Designing a minibinder against a type I restriction-modification specificity protein

The target, a bacterial type I restriction modification DNA specificity domain-containing protein: MTELTPETYVGVDNLLQDRKGKTVATFLPNQGSVTTYNQGDILIGNIRPYLKKIWFSNQVGGTSGDVLTIQNSIIPFMENKYLYYILSDDRFFNYNVQYSKGSKMPRGDKQAIMQYKFILPSLTEQERIVSILDNFNTLTNSLSEGLPKEIELRQKQYEYWREQLLNFTRQTL

The starting binder, 74 residues long: MKTKEELIKEFKEAMKELKEFMKKNKIDNKEIKEFIKEEKEEFKENINGSPERLEYLLQILKLILEIVKSIYGQ

Co-folded model of the target and the binder:
């Protein structure tokens, strides 16, 4: 196992709220107490799931027991980034909050999380949805000094488009 | 590099295409109409701003057009 660094360790404390990914860790645990995560894994903070701490990994590293590592088990039928967008959606976080346990510091229920059901469209549709959402995020993340009103508008638009693009039950009647 | 006049022309063309697509497909969605109104207002407010900001707003509108076509097209 490669030596753990502040850049490669992910604990719940260095996952950012509201789907903002992660920052550099401020402390490192003993390496014997970490679980390895890989590129393409999805890391979700398991404390106070309403904080919406989620990160799509582009590297190899280590995580702790307060972070859930979700791995795509159905390659090649599902894109890893599609799964990331599914688990980034408010429908998933509302589900995770609903099944969490505890009142002051609720913890997600791993068994319930692994039973979360969602629509798996064709790989072509997955790629299209991922491309659209990636493009929107790339474009709006270039706003390093946008007005607070514009930042709020882009977040509202992103959430609306994500909801519409992932809504497969509303096709025809 | 695109000029201000070119950016205005492209924005008007994209807006026209989006409105025609919505009319043809009978899209009467309040949220989408509000987003389009807000984009038009943002472009007007920035007409004397930097070309980079106008280009950004144009790219947002073109992406909205692509998304609306993806959701309601075909």
């Amino acid at each position: 196992m490669t030596e753990l660094t502040p850049e490669t360790y992910v604990g719940v404390d260095n996952l950012l709220q509201d789907r903002k990914g992660k920052t550099v860790a401020t402390f490192l645990p003993n390496q014997g107490s970490v679980t390895t995560y890989n590129q393409g894994d999805i890391l979700i903070g398991n404390i106070r799931p309403y904080l919406k701490k989620i990160w799509f990994s582009n590297q190899v590293g280590g995580t702790s027991g307060d972070v859930l590592t979700i791995q795509n088990s159905i390659i090649p039928f599902m894109e890893n980034k599609y799964l990331y967008y599914i688990l980034s959606d408010d429908r998933f976080f509302n589900y995770n909050v609903q099944y969490s346990k505890g009142s002051k510091m609720p913890r997600g229920d791993k068994q319930a999380i692994m039973q979360y059901k969602f629509i798996l469209p064709s790989l072509t549709e997955q790629e299209r949805i991922v491309s659209i959402l990636d493009n929107f995020n790339t474009l709006t993340n270039s706003l390093s000094e946008g007005l607070p009103k514009e930042i709020e508008l882009r977040q509202k638009q992103y959430e609306y488009w994500r909801e519409q693009l992932l809504n497969f039950t509303r096709q025809t009647l | 590099m695109k000029t201000k006049e070119e950016l205005i022309k492209e924005f008007k063309e994209a807006m026209k295409e989006l409105k025609e697509f919505m009319k043809k497909n009978k899209i009467d969605n309040k949220e989408i109409k509000e987003f389009i109104k807000e984009e038009k207002e943002e472009f007007k407010e920035n007409i004397n701003g930097s070309p980079e900001r106008l280009e950004y707003l144009l790219q947002i509108l073109k992406l909205i057009l692509e998304i609306v076509k993806s959701i309601y097209g075909q």

The site is a largely helical surface running from target Glu125 to Leu165, where hydrophobic residues such as Phe136, Leu139 and Trp161 lie among charged ones such as Arg128, Glu150 and Arg154. The binder meets it mainly with its second and third helices. All structures and outcomes here come from computation, not measurement.

Mutations are always in the binder, and the partners they touch belong to the target. Each variant is compared with the working design, the best so far, which is initially the starting binder.

1. Arg53, in helix 3, forms a salt bridge with target Glu150. What does Arg53Tyr do? Result: The variant ranks lower. The tyrosine lies against Leu143 and hydrogen-bonds to Glu150, but a neutral partner probably suits that carboxylate less well than a positive one.

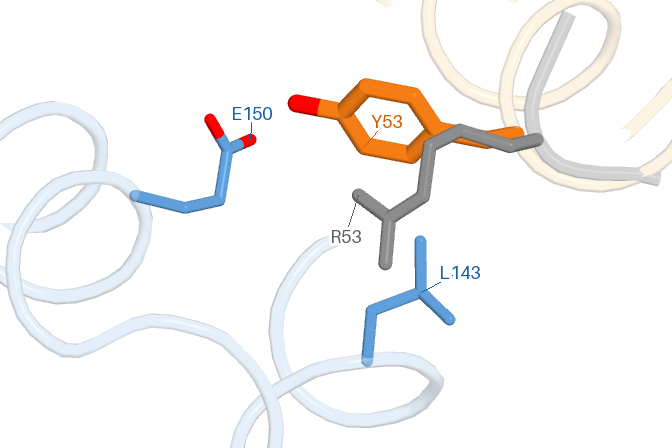
Arg53Tyr beside target Leu143 and Glu150, with the old side chain gray, the new one orange and target residues blue. Each close-up shows one of several predicted models, with close polar atoms joined by dashes; a bond that most other predictions lack is treated as absent in the text.

2. Glu31, in helix 2, rests on target Tyr160. In helix 3, Tyr56 touches Leu139 and Leu143 and hydrogen-bonds to Arg154, Ile67 meets Ile132 and Trp161, and Val68 grazes Trp161. How do Glu31Tyr, Tyr56Phe, Ile67Met and Val68Ser fare together? Result: They come out far behind in the prediction, with no reliable placement on the target. Losing the Tyr56 hydroxyl may matter, but the mutations cannot be separated.

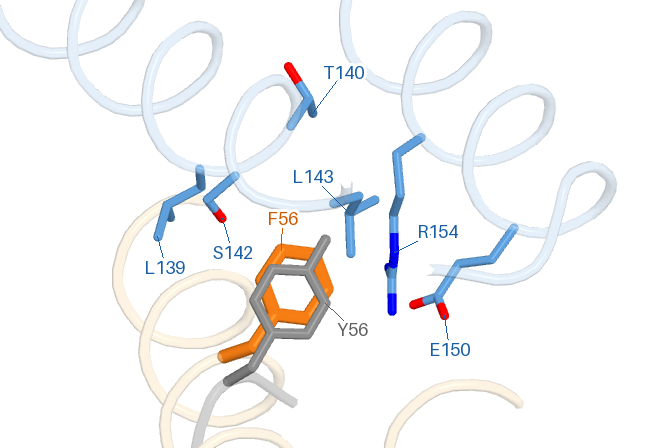
Tyr56Phe with target Leu139, Leu143 and Arg154.

3. Along helix 3, Tyr56 sits by target Leu139, Leu63 by Asn135 and Phe136, and Ile64 and Ile67 by Trp161. What about Tyr56Phe, Leu63Ile, Ile64Phe and Ile67Phe? Result: This variant ranks far lower, and its position is uncertain. The face stays hydrophobic, so the trouble may be shape, with neighboring rings crowding Trp161.

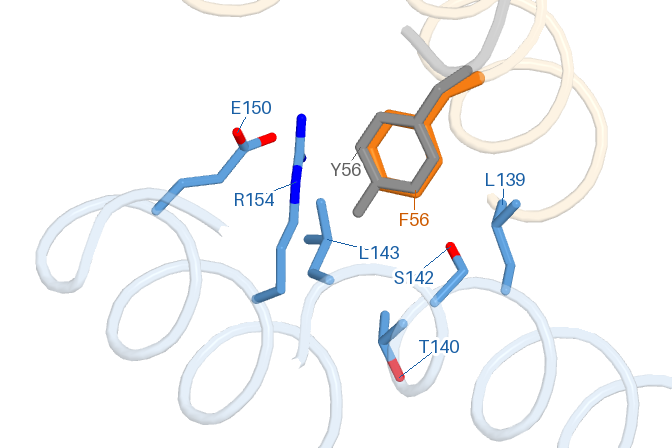
Tyr56Phe among target Leu139, Leu143, Glu150 and Arg154.

4. Ser70, late in helix 3, touches and hydrogen-bonds to target Arg128. What happens with Ser70Phe? Result: The ranking is about level, and the working design stays. The ring lies against Arg128, Ile129, Ile132 and Leu165, and this nonpolar contact may roughly repay the lost hydrogen bond.

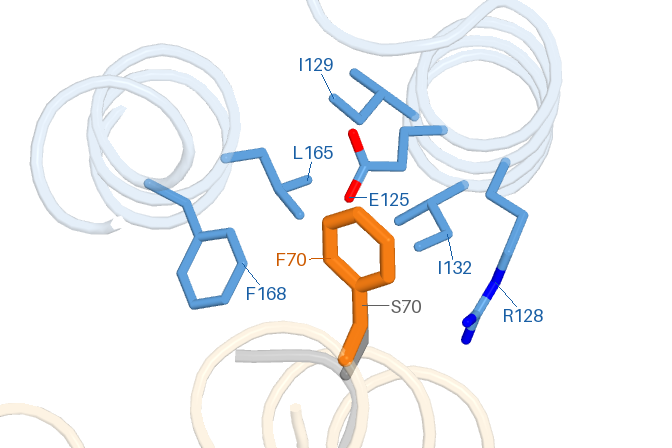
Ser70Phe with target Arg128, Ile129, Ile132 and Leu165.

5. Binder Leu57 only brushes target Glu150 and Arg154, while Glu31 contacts Tyr160, Tyr56 the Leu139 and Leu143 pair, and Leu63 Asn135 and Phe136. Where do Glu31Lys, Tyr56Asn, Leu57Met and Leu63Met lead? Result: The variant comes out far behind, without a dependable model of the complex. Asparagine could hardly cover the leucines as a ring does, though any of these mutations may contribute.

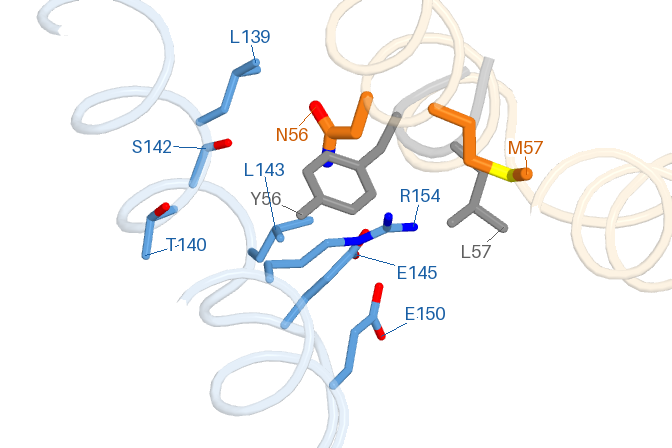
Tyr56Asn and Leu57Met near target Leu139, Leu143, Glu150 and Arg154.

6. Glu38, in helix 2, leans on target Leu153. In helix 3, Tyr56 bonds to Arg154, Glu66 skims Ile132, and Ile71 meets Trp161 and Gln164. What follows from Glu38Arg, Tyr56Glu, Glu66Phe and Ile71Met? Result: The set ranks far lower and finds no convincing position. One possible cost is an acid placed near the target's leucines and Glu150.

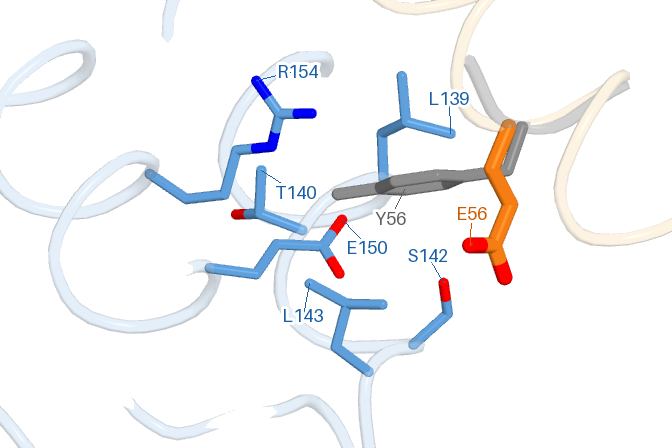
Tyr56Glu, overlaid on the working design's pose, with target Leu139, Leu143, Glu150 and Arg154.

7. Binder Glu31, Ile32 and Glu38 touch target Tyr160, Trp161 and Leu153 respectively, and Tyr56 covers Leu139 and Leu143. How does the design respond to Glu31Ser, Ile32Val, Glu38Gln and Tyr56Met? Result: It falls far behind in the prediction, with no trustworthy docking. Every variant so far that replaces Tyr56 does likewise, which suggests that the tyrosine matters, although other mutations always accompany its loss.

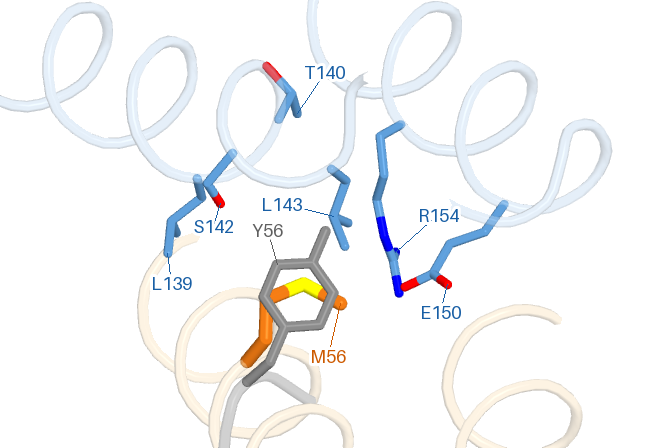
Tyr56Met with target Leu139, Leu143 and Arg154.

8. Leu57 lies at the margin in helix 3, just reaching target Glu150 and Arg154. What is the effect of Leu57Ile? Result: It ranks lower. The isoleucine keeps no lasting target contact, binder Arg53 comes close to the like-charged Arg154, and Tyr56 shifts its hydrogen bond from Arg154 to the Leu139 backbone. Branching near the backbone may nudge the helix, but the contacts do not settle the cause.

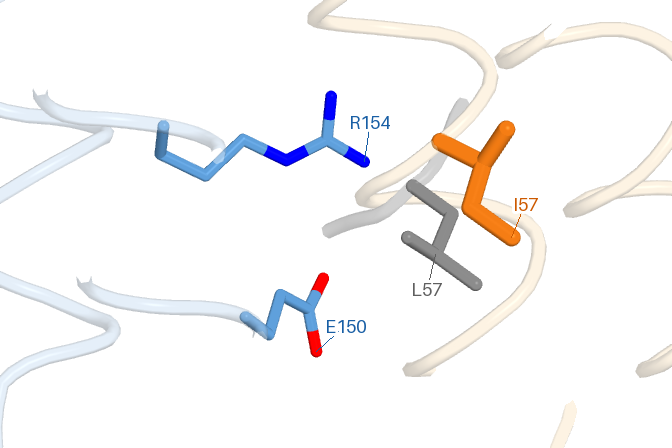
Leu57Ile beside target Glu150 and Arg154.

9. Target Arg154 is met by a salt bridge from binder Glu39, a hydrogen bond from Tyr56 and nonpolar contact from Ile60. Nearby, Glu38 touches Leu153. What comes of Glu38Ile, Glu39Arg, Tyr56Phe and Ile60Arg? Result: The variant ranks far lower, and the model cannot place it with confidence. Surrounding Arg154 with positive charge is plausibly repulsive, though the Tyr56 hydroxyl is gone too.

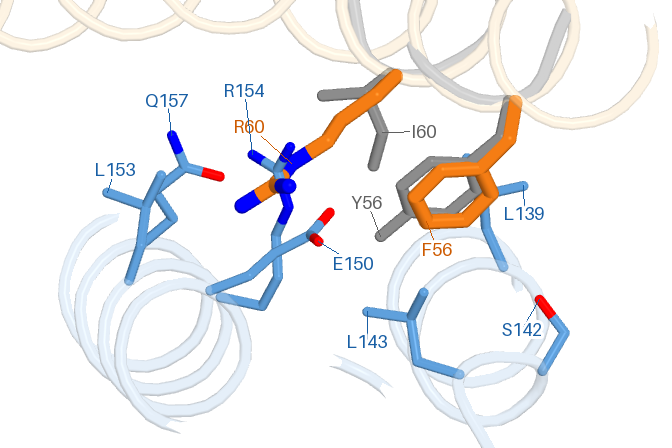
Tyr56Phe and Ile60Arg, overlaid on the working design's pose, with target Leu139, Arg154 and Gln157.

10. Binder Ser70 hydrogen-bonds to target Arg128. How does Ser70Asp compare? Result: It comes out behind in the prediction. The aspartate makes a salt bridge with Arg128 and touches Ile132, but it also lies near Glu125. Repulsion, and the cost of holding a charge beside nonpolar residues, probably outweigh the ion pair.

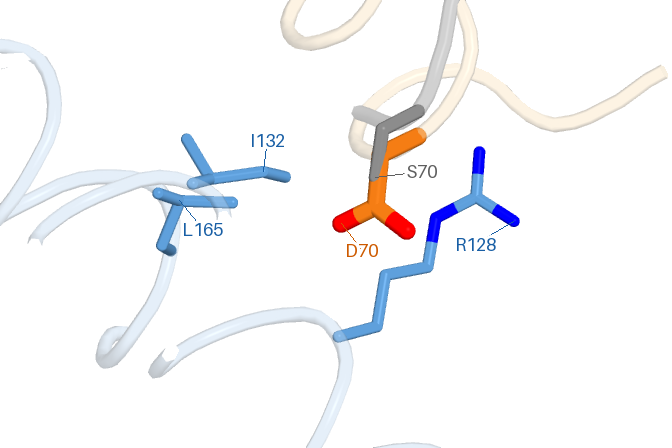
Ser70Asp with target Arg128, Ile132 and Leu165.

11. In helix 2, Phe35 spans target Lys156, Gln157, Tyr160 and Trp161, and Glu39 bonds to Arg154 and Gln157. In helix 3, Ile60 touches Leu139 and Arg154, and Ile71 touches Trp161 and Gln164. What do Phe35Leu, Glu39Ser, Ile60Val and Ile71Gln do? Result: Together they rank lower. Leu35 no longer reaches Lys156, Ser39 holds no persistent contact, and Val60 loses Leu139. Gln71 gains a hydrogen bond to Arg128 and binder Glu42 pairs with Arg154, apparently too little to offset the thinner interface.

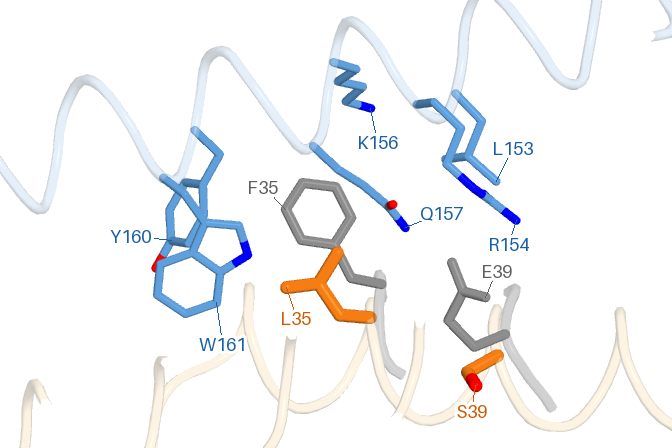
Phe35Leu and Glu39Ser with target Arg154, Lys156, Gln157, Tyr160 and Trp161.

12. Gln59, in helix 3, rests against target Leu139. What does Gln59Tyr bring? Result: The variant comes out far behind. Tyrosine keeps the Leu139 contact and adds a hydrogen bond to Asn135, so the contacts leave the drop unexplained.

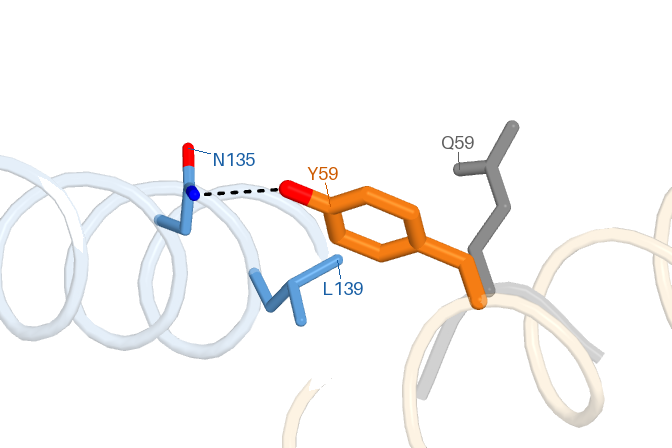
Gln59Tyr beside target Asn135 and Leu139.

13. Along helix 3, Ile60 meets target Leu139 and Arg154, Leu63 meets Asn135 and Phe136, Ile64 meets Trp161, and Ser70 bonds to Arg128. How do Ile60Phe, Leu63Thr, Ile64Gln and Ser70Phe fare? Result: The variant ranks higher and becomes the working design, carrying all four mutations forward. Phe60 extends to Phe136, Thr63 hydrogen-bonds to Asn135, Gln64 hydrogen-bonds to Trp161, and Phe70 covers Arg128, Ile129 and Leu165. Tyr56 now bonds to the Leu139 backbone instead of Arg154. Broader rings with polar partners between them may fit this surface better. No single mutation earns the credit, and Ser70Phe alone makes little difference.

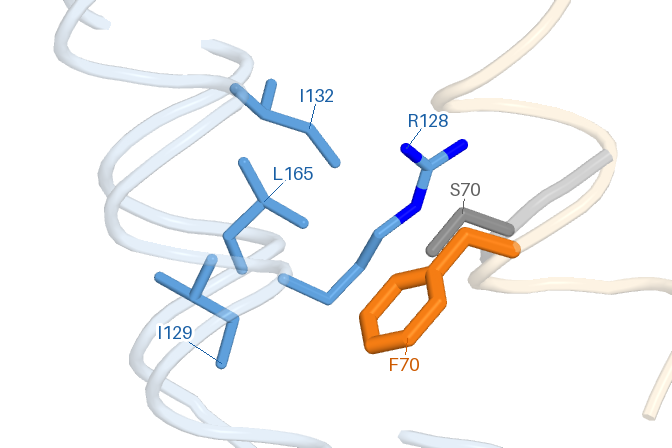
Ser70Phe among target Arg128, Ile129, Ile132 and Leu165.

14. Asn46, in helix 2, stays clear of the target. Binder Gln64 bonds to Trp161, Ile67 sits among Ile132, Phe136, Trp161 and Leu165, and Phe70 covers Arg128, Ile129 and Leu165. What about Asn46Ser, Gln64Ile, Ile67Phe and Phe70Ser? Result: This combination ranks far lower. Ser46 remains out of contact, Ile64 cannot hydrogen-bond to Trp161, Phe67 trades Ile132 for Gln164, and Ser70 keeps only Arg128. Helix 2 also loses contacts with Leu153 and Gln157. The ring at 67 may wedge the chains apart, but this variant does not isolate it.

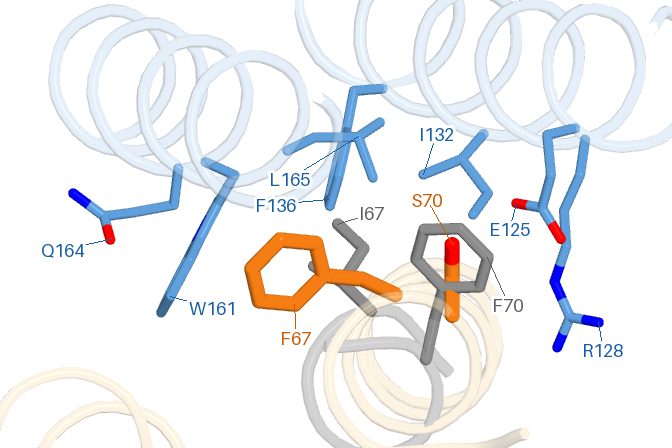
Ile67Phe and Phe70Ser with target Arg128, Ile132, Phe136, Trp161 and Leu165.

15. Binder Gln64 both touches and hydrogen-bonds to target Trp161. What changes with the shorter amide of Gln64Asn? Result: The two designs rank about equally, so Gln64 stays. Asparagine keeps the hydrogen bond but not the close packing, suggesting that either amide can serve.

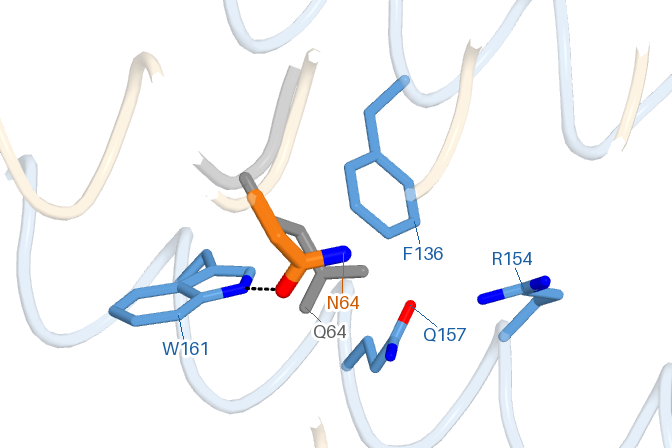
Gln64Asn with target Phe136, Gln157 and Trp161.

16. Binder Ile67 faces target Ile132, Phe136, Trp161 and Leu165. How does Ile67Tyr fare? Result: It comes out far behind in the prediction. Like Phe67, the tyrosine leaves Ile132 and reaches Gln164, while binder Ile71 loses Trp161. The ring is probably too bulky for this space.

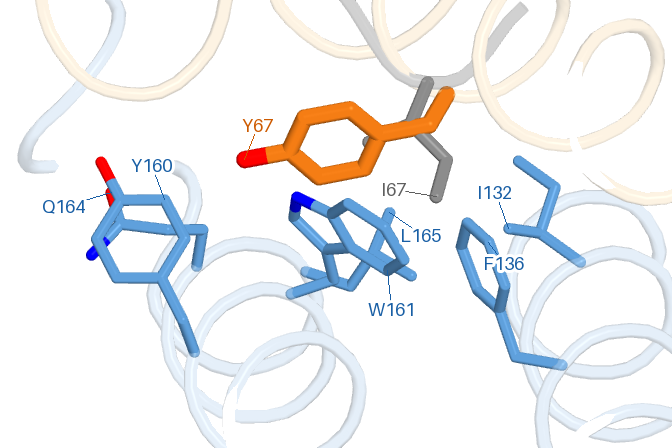
Ile67Tyr among target Ile132, Phe136, Trp161, Gln164 and Leu165.

17. With Ile67 still set among those hydrophobic target residues, what does Ile67Ala do? Result: The variant ranks higher, and Ala67 joins the working design. Alanine touches only Trp161, and Thr63 loses its hydrogen bond to Asn135, but binder Glu38 and Phe60 now reach Gln157. A small side chain may let the helices settle more snugly, which also fits the results with rings here.

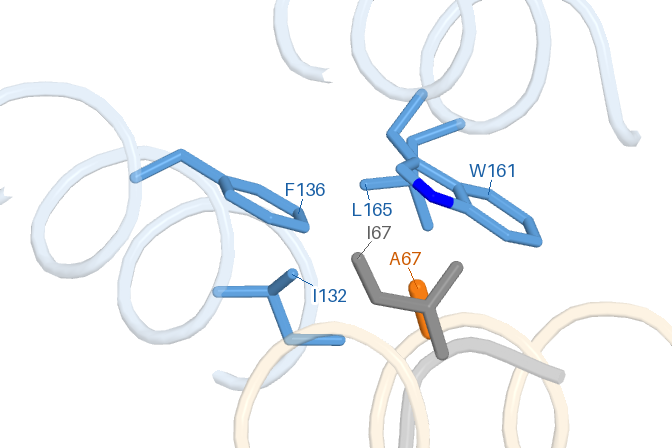
Ile67Ala with target Ile132, Phe136, Trp161 and Leu165.

The best design overall carries Ile60Phe, Leu63Thr, Ile64Gln, Ile67Ala and Ser70Phe. It ranks far higher than the starting binder, and its interface is modelled with confidence.

Its sequence is: MKTKEELIKEFKEAMKELKEFMKKNKIDNKEIKEFIKEEKEEFKENINGSPERLEYLLQFLKTQLEAVKFIYGQ

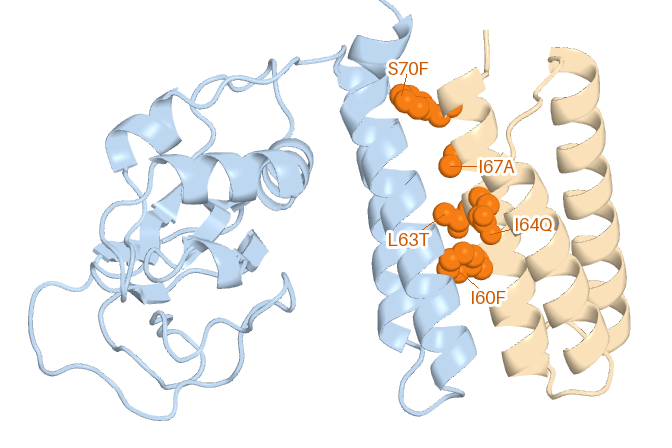
The final complex, with the target pale blue, the binder pale orange and side chains that differ from the start as orange spheres.

What does this target want from a binder? The predictions favor an interface carried by aromatic side chains: Phe35 against target Tyr160 and Trp161, Tyr56 over Leu139 and Leu143, and Phe60 between Phe136 and Arg154. Phe70 covers Ile129 and Leu165, though it is neutral when introduced alone. Between the rings, the favored design has a small threonine at 63, an amide at 64 to hydrogen-bond with Trp161, and alanine at 67. It also pairs charges, binder Arg53 with Glu150 and binder Glu39 with Arg154. The evidence is most direct for positions 53 and 67, while that for 35, 39, 56, 60 and 63 rests on contacts and grouped mutations.

The predictions disfavor a ring at 67, tyrosine at 53 or 59, isoleucine at 57 and aspartate at 70, and they suggest caution about replacing Tyr56 or bringing positive charge near target Arg154. An added contact does not always raise predicted affinity, and at position 67 the smallest side chain tried ranks highest.